The starting design was a 78-residue minibinder, two helices joined by a loop, with no settled position on its target, the phage XkdN-like protein. All structures and effects described here were computed predictions, and none was checked by experiment.

Target: MTIKKEYNVNDFLAENVKQERLTKEIKITGYKEPFVIQSITSEEFDQLQKQATSRMISKKTYQEVEKSDSNKFTDLLIEKSVVVPNLHDEKLQKSWGCIAEPAKMLRKMIAKAGEYGDLLEAISEISGFDADKLSNFVEIAKN

Starting design: SEEEKILKELIKELKKLTKEQKKLISELLEAGKKNLKDPKKSPKEIFTKVQRNINITVFVYRVLRDKVINEIKEVEKQ

Co-folded model of the target and the binder:
């Protein structure tokens, strides 16, 4: 059975669809310009999850196994979400003594822990992670 | 002291959030385990979906706990 639906495939062609990211400015004490975060696409999310997955050889079986590291995933998500400042800028990293450690550098750059927490919350919200549904699910489970 | 009483409640909230995270992850793992028994479903796809939901859960609960930690730090400064 064929589902009939009137549409123009041209409306979905890549050249006819403008994919803009959501962005948000976050003011952080001590900086003249705001930090800027961006939303993460599903493809990017999957890539970060893959990056946070390592392969290792089990000493018991000598077989390759995959191990996912959710803390590494969290750091990668933060790194991908922050676009201003560019956390991969070499001059910036050298200034903070954090070569090739962008997530660590970000934690050092934001002296007020409350502002770092606000940044993480904004990253969660802009990419559509459903913290409210998680809270409701936990409350329902208590019943 | 009043300060000690407030800190005690905030630490209790951190423990509650950690317990909630563990419970949700256990439920996600259980759903994945049930799906592995379905011969029509791909084990690779099941693993990918379970890991996706676990990663989201870990990140969201890190956000929630960091908010409580920030409240603790504010009380300790006062």
């Amino acid at each position: 059975m064929t589902i009939k639906k009137e549409y123009n495939v041209n409306d979905f062609l890549a050249e006819n669809v403008k994919q803009e990211r959501l962005t948000k400015e976050i003011k952080i004490t001590g900086y003249k310009e705001p930090f800027v975060i961006q939303s993460i696409t599903s493809e990017e999310f999957d890539q970060l999850q893959k990056q946070a997955t390592s392969r290792m050889i089990s000493k018991k079986t000598y077989q390759e196994v995959e191990k996912s590291d959710s803390n590494k995933f969290t750091d990668l998500l933060i790194e991908k979400s922050v676009v201003v400042p560019n956390l991969h800028d070499e001059k910036l990293q050298k200034s903070w003594g954090c070569i090739a450690e962008p997530a660590k550098m970000l934690r050092k750059m934001i002296a007020k822990a409350g502002e770092y927490g606000d940044l993480l919350e904004a990253i969660s919200e802009i990419s559509g992670f459903d913290a409210d549904k998680l809270s409701n699910f936990v409350e329902i489970a208590k019943n | 002291s009043e300060e000690e009483k407030i800190l005690k409640e905030l630490i209790k909230e951190l423990k509650k959030l950690t317990k909630e995270q563990k419970k949700l992850i256990s439920e996600l793992l259980e759903a994945g385990k049930k799906n592995l028994k379905d011969p029509k479903k791909s084990p690779k796809e099941i693993f990918t979906k379970v890991q996706r939901n676990i990663n989201i859960t870990v990140f969201v609960y890190r956000v929630l706990r960091d908010k409580v930690i920030n409240e603790i730090k504010e009380v300790e400064k006062q």

Each candidate was made from the working design, meaning the best design up to that point, and was compared with it.

Judged against the starting design, the K16E candidate's predicted hold on the target was neither firmer nor looser. The mutation reversed a charge on the binder's first helix, but the glutamate found no lasting partner on the target. It was not kept.

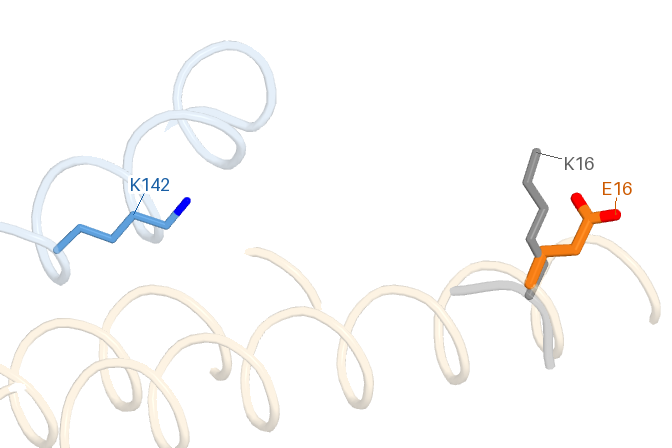
K16E and target K142, with the old side chain in gray, the new one in orange and the target residue in blue. Only one of the repeated predictions is pictured each time, with dashes for its possible hydrogen bonds; the text counts only contacts that most of the models share.

What F59N did was reduce predicted binding. It replaced an aromatic ring on the second helix with a small polar amide, possibly removing surface that could be buried against the target. Neither version could be placed reliably, so no specific contact explained the loss. F59 stayed.

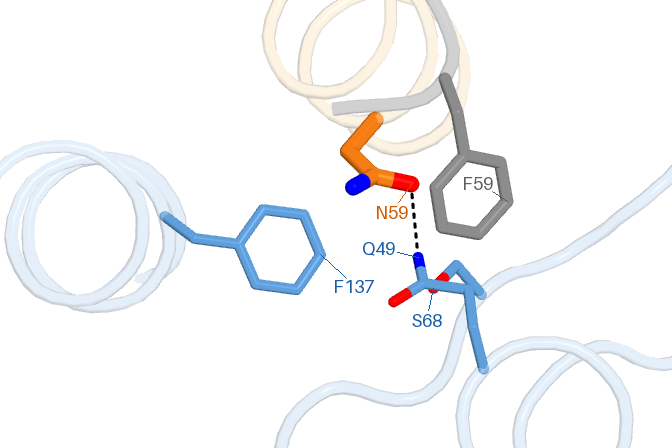
F59N with target Q49, S68 and F137, the old binder overlaid on the new pose.

The candidate combining F59Y, V60E and K73R was modelled as weaker than the working design. Within the second helix, it added a hydroxyl to the ring, put a charge in place of valine and exchanged one basic residue for another. Making a hydrophobic stretch more polar may have hurt, but the placement remained uncertain and no mutation was isolated. All three were dropped.

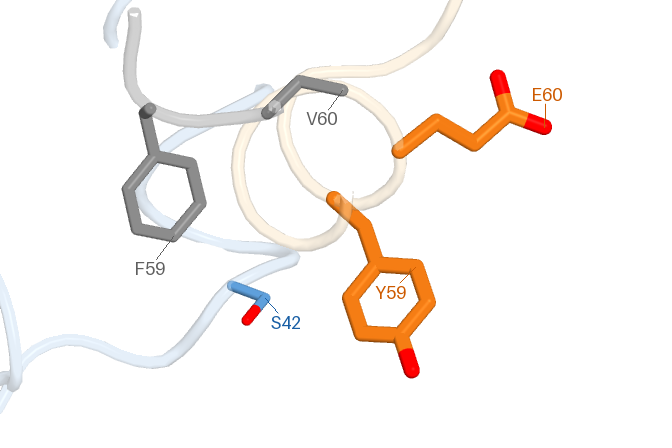
F59Y and V60E with target S42, the old binder overlaid on the new pose.

With R62K, predicted affinity went up. The binder now took a defined position, with K62 on its second helix resting against target T74 and L120. Lysine keeps arginine's positive charge without the broad guanidinium group, and its slimmer chain may have fitted more easily there. This became the working design.

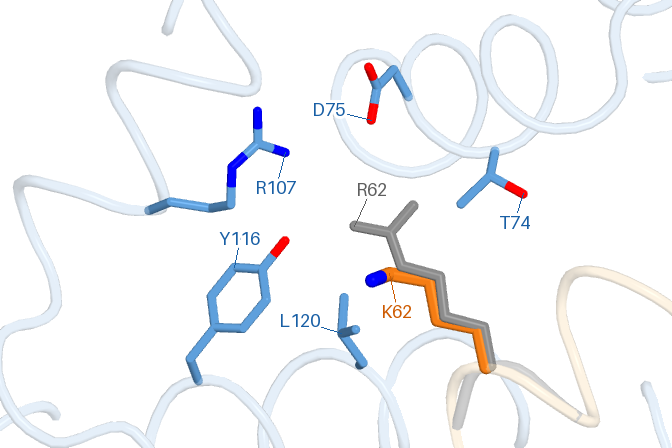
R62K with target T74, D75, R107, Y116 and L120.

Due to D38K, the modelled interaction was severely undermined. D38, in the binder's loop, had made no stable contact with the target, yet with lysine there the binder lost its defined position. Direct contacts did not explain this, though the aspartate might have helped shape the turn between the helices. D38 was retained.

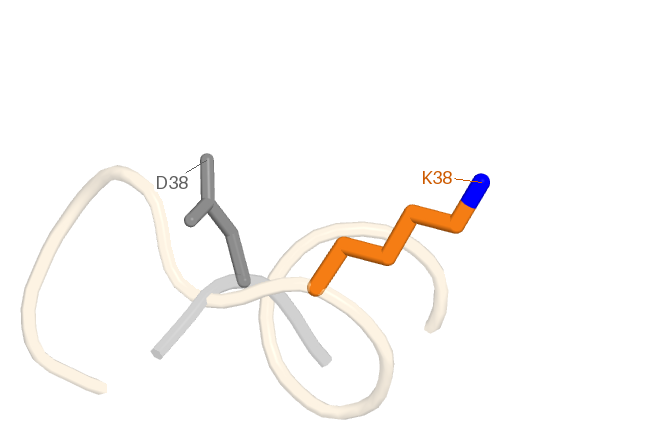
D38K, with no target residue near enough to be drawn.

When introduced into the second helix, R52K impaired predicted binding. The arginine had lain against target F45, formed a salt bridge with target D46 and made a backbone hydrogen bond to target Q49. Lysine preserved the packing and the hydrogen bond but lost the salt bridge, suggesting that arginine's reach and forked tip mattered beyond its charge. R52 stayed.

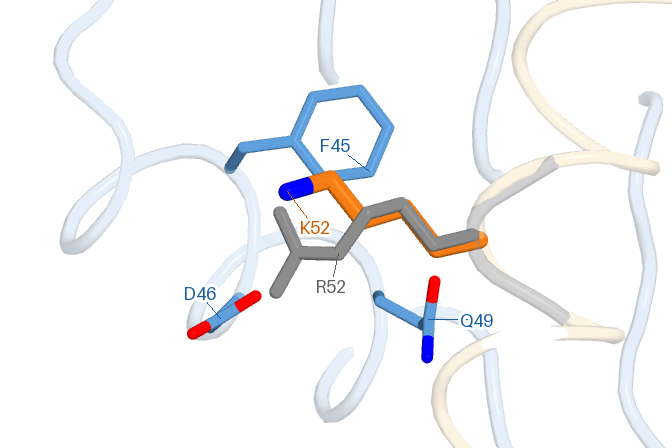
R52K with target F45, D46 and Q49.

Judged against the working design, the I54L candidate's computed hold was much looser. I54 on the second helix had only grazed target S70, but with leucine the binder could no longer be placed with confidence. So light a contact hardly accounted for the loss; the different branching may instead have disturbed the binder's own packing. The mutation was discarded.

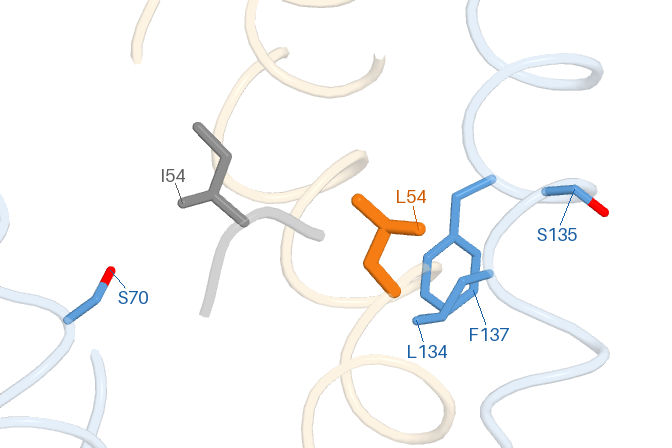
I54L with target S70, L134, S135 and F137, the candidate overlaid on the earlier pose.

The effect of N70L was to reduce predicted binding. Late in the second helix, the asparagine had touched target A113 and G114 and hydrogen-bonded to the A113 backbone. Leucine kept only the G114 contact, and binder K62 came away from target L120. A bulky side chain unable to hydrogen-bond may have been a poor match for this patch of small residues. It was not adopted.

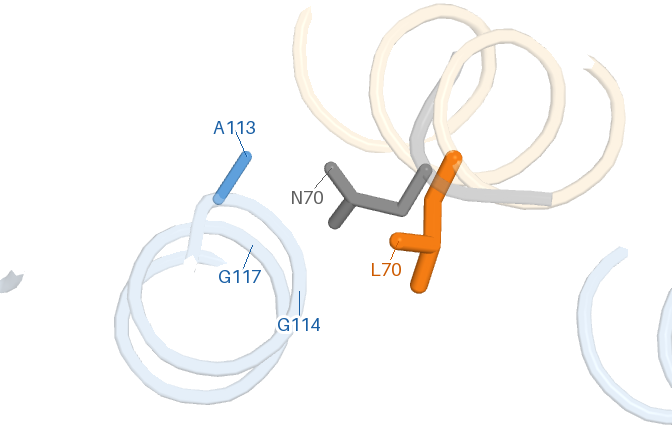
N70L with target A113, G114 and G117.

N35M and the working design came out roughly equivalent in predicted binding. At the end of the first helix, a hydrogen bond to the backbone of target A141 gave way to methionine packing on target F137 and A141. Elsewhere, binder E27 gained a salt bridge to target K142 and binder Q51 a hydrogen bond to target S68. However, binder I56 and V60 lost target F137 and A131, respectively, and binder K44 approached the like-charged target R55. These changes may have cancelled out, and N35 stayed.

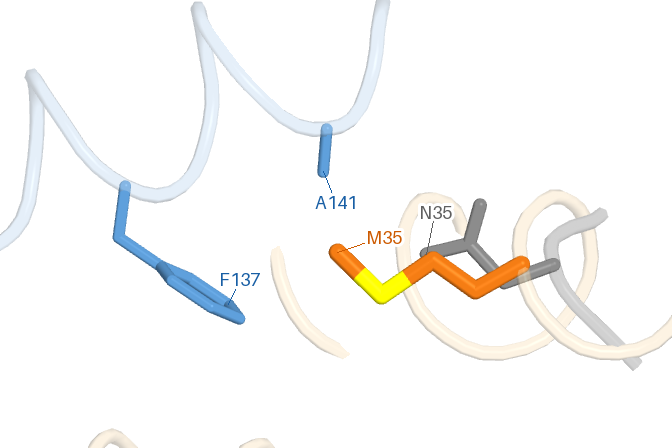
N35M with target F137 and A141.

With E27K, N53L and N70A together, predicted affinity rose sharply. On the first helix, K27 lay against target V138 as the glutamate had. On the second, N53 had reached only target F137, whereas leucine also covered I140 and A141. Binder A70 still touched target A113 but gave up the hydrogen bond and the G114 contact. Binder K49 gained a hydrogen bond to the backbone of target I140, binder Q51 engaged target Q49 and S68, and binder F59 lost target F129. Leucine's fit to a hydrophobic patch was a plausible contributor, although no mutation was tried alone. All three entered the working design.

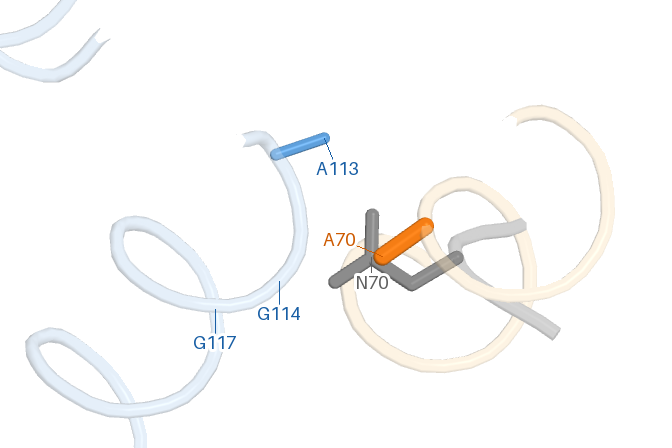
N70A with target A113, G114 and G117.

Due to R52E, I56T and Y61V, all on the second helix, the computed interaction was badly weakened. The binder no longer had a reliable placement. Glutamate put a negative charge where R52 had paired with target D46, threonine brought polarity where I56 had met target F45, F129 and F137, and valine shortened a side chain that had reached target L134. Any of these could have contributed, and none was kept.

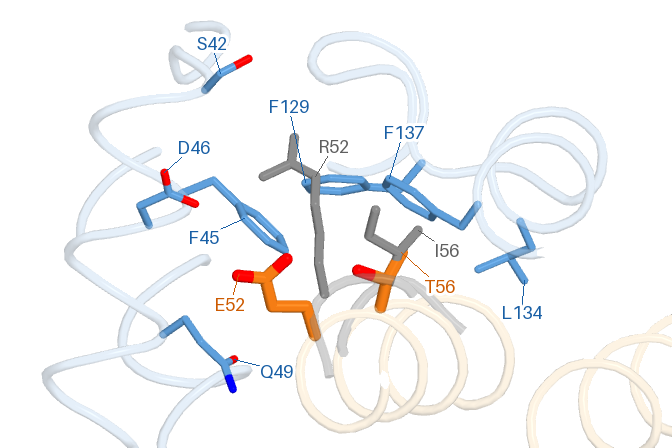
R52E and I56T with target F45, D46, Q49, F129 and F137.

Introduced on its own, D66Q improved predicted binding. The aspartate on the second helix had only brushed target Y116 and L120. Glutamine settled against target Y116, G117 and L120 and hydrogen-bonded to the backbone of target A113, while binder F59 picked up target I78. A longer, neutral side chain able to donate a hydrogen bond probably suited this surface better than a short acid. D66Q was carried forward.

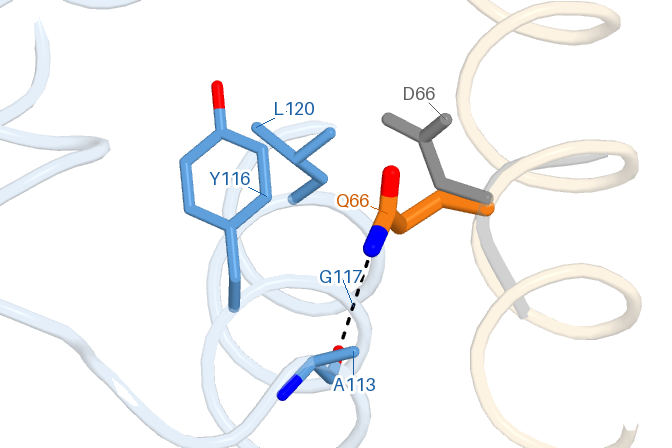
D66Q with target A113, Y116, G117 and L120.

With A31G, K34E and D38K, the predicted hold was far looser than the working design's. On the first helix, A31 had nestled against target A141 and K142, which glycine only skimmed. Binder positions 34 and 38, previously without steady partners, now lightly touched target K142. Binder K41 gained a hydrogen bond to the backbone of target N143, but binder K62 lost target L120. D38K had already been damaging alone, and glycine may have added to that by loosening the helix. The set was rejected.

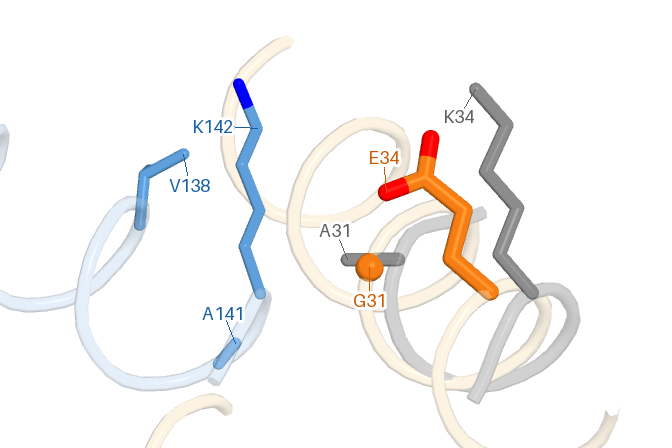
A31G and K34E with target V138, A141 and K142.

What N35Q, K49T and V58Q did together was greatly reduce modelled binding. Q35 on the first helix kept the bond to the backbone of target A141, and Q58 on the second still met target S70. K49, also on the second helix, had lain against target I140 and hydrogen-bonded to the backbones of I140 and N143, whereas threonine merely grazed target A141. Binder L28 and L53 also lost target F137 and I140, respectively. The shorter reach at position 49 was a likely but unproven cause, and the working design stood.

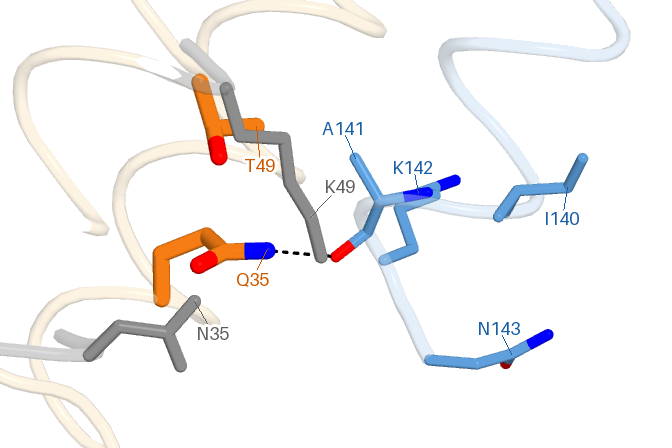
N35Q and K49T with target I140, A141, K142 and N143.

K34E alone was about equivalent to the working design in predicted affinity. Neither lysine nor glutamate at this first-helix position made persistent contact with the target. This suggested that K34E had not been the main problem when combined with A31G and D38K. It was not carried forward.

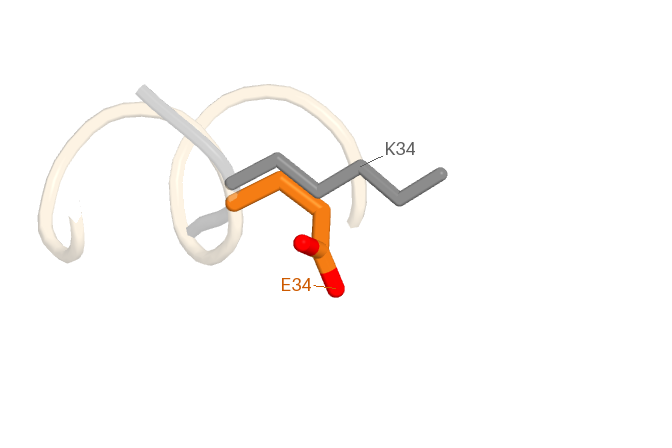
K34E, with no target residue close enough to show.

With L24G, L28F and L53F, predicted affinity fell steeply. On the first helix, position 24 lost target L134 and position 28 lost target F137 and V138. On the second, F53 left the patch that leucine had covered and only brushed target K133. The binder shifted, its K27 and A31 losing their packing while its K62 and K67 made polar links to target N71 and D118. Removing one leucine and enlarging two others probably spoiled a close hydrophobic fit. All three leucines stayed.

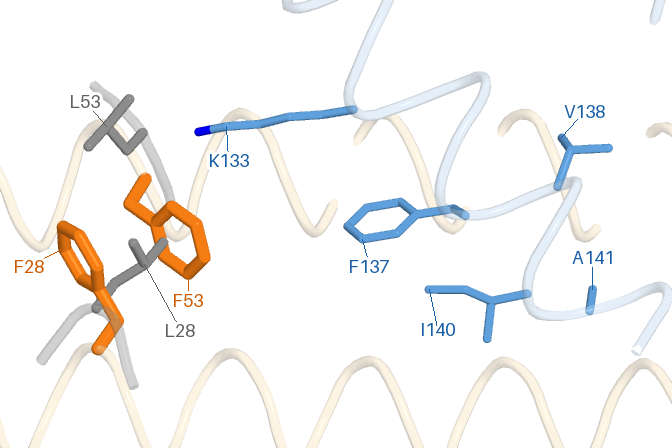
L53F and L28F with target K133, F137, V138, I140 and A141.

Under L28I, the modelled interaction was essentially undisturbed. The first-helix leucine had contacted target F137 and V138, and isoleucine kept only F137. An aliphatic side chain of similar size appeared to be enough here, but it offered no advantage and L28 remained.

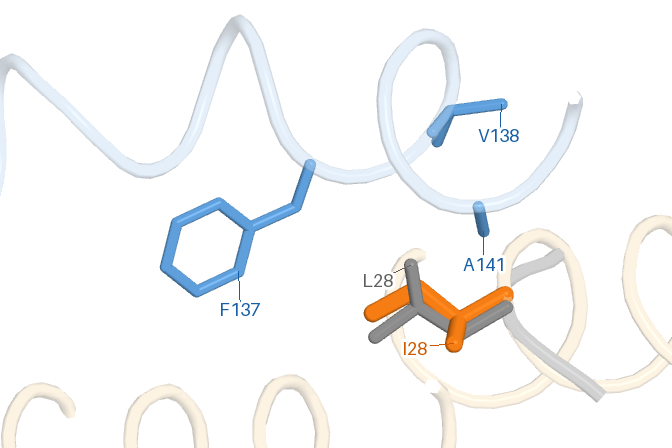
L28I with target F137, V138 and A141.

When introduced together, A31W, L53V and N55M severely impaired predicted binding. No dependable placement remained. Tryptophan may have been too large where A31, on the first helix, had met target A141 and K142. On the second helix, valine offered less reach than L53, and methionine was unsuited to replace N55's hydrogen bonds to target Q49 and S70. Their effects could not be separated, and the candidate was dropped.

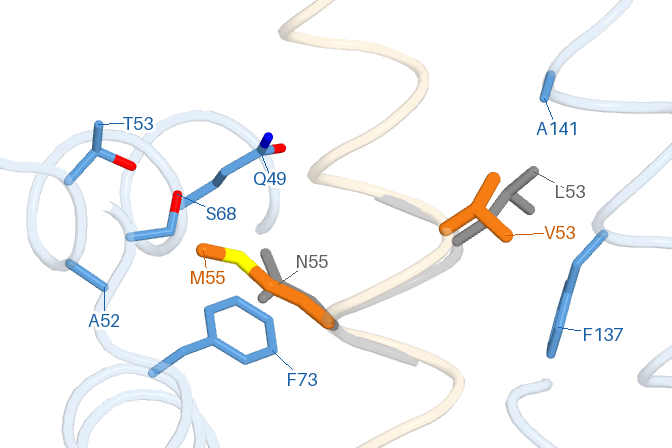
N55M and L53V with target Q49, S68, F73, F137 and A141.

The best design overall carried E27K, N53L, R62K, D66Q and N70A. It had a confidently modelled interface and was predicted to bind far better than the start.

Final design: SEEEKILKELIKELKKLTKEQKKLISKLLEAGKKNLKDPKKSPKEIFTKVQRLINITVFVYKVLRQKVIAEIKEVEKQ

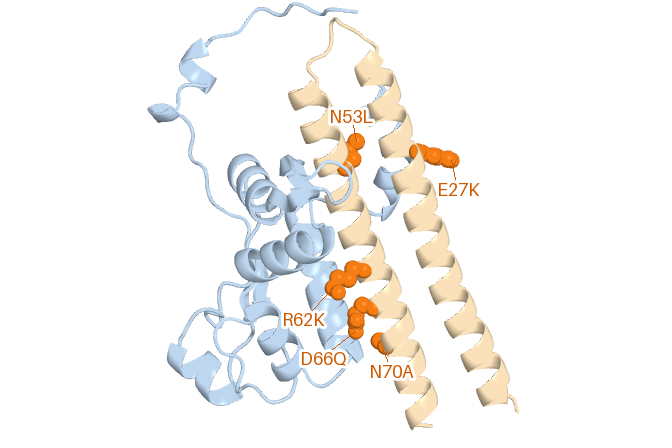
The whole final complex, with the target in pale blue, the binder in pale orange and side chains that differ from the start as orange spheres.

The predictions favored a binder with a hydrophobic face along its second helix. Binder F59 lay among target T74, L77, I78, I123, S124 and F129, while binder I56, V60 and Y61 together covered target F45, F129, L134 and F137. The target helix running from L134 to K142 was met by aliphatic side chains at binder positions 24, 28 and 53 and a small alanine at 31. Leucine and isoleucine served about equally at 28.

Around that face, the predictions favored polar side chains long enough to reach specific partners: arginine at binder position 52 for target D46, lysine at 62 against target T74 and L120, and glutamine at 66 for the backbone of target A113. Binder K49 bonded to the target's C-terminal backbone and binder N55 to target Q49 and S70, though both were varied only in combinations.

They disfavored asparagine at binder position 59, lysine at 52, leucine at 70, and the combinations that made the hydrophobic face more polar or sharply resized its side chains. They also disfavored D38K and I54L, so having little contact with the target did not make a binder position safe to change.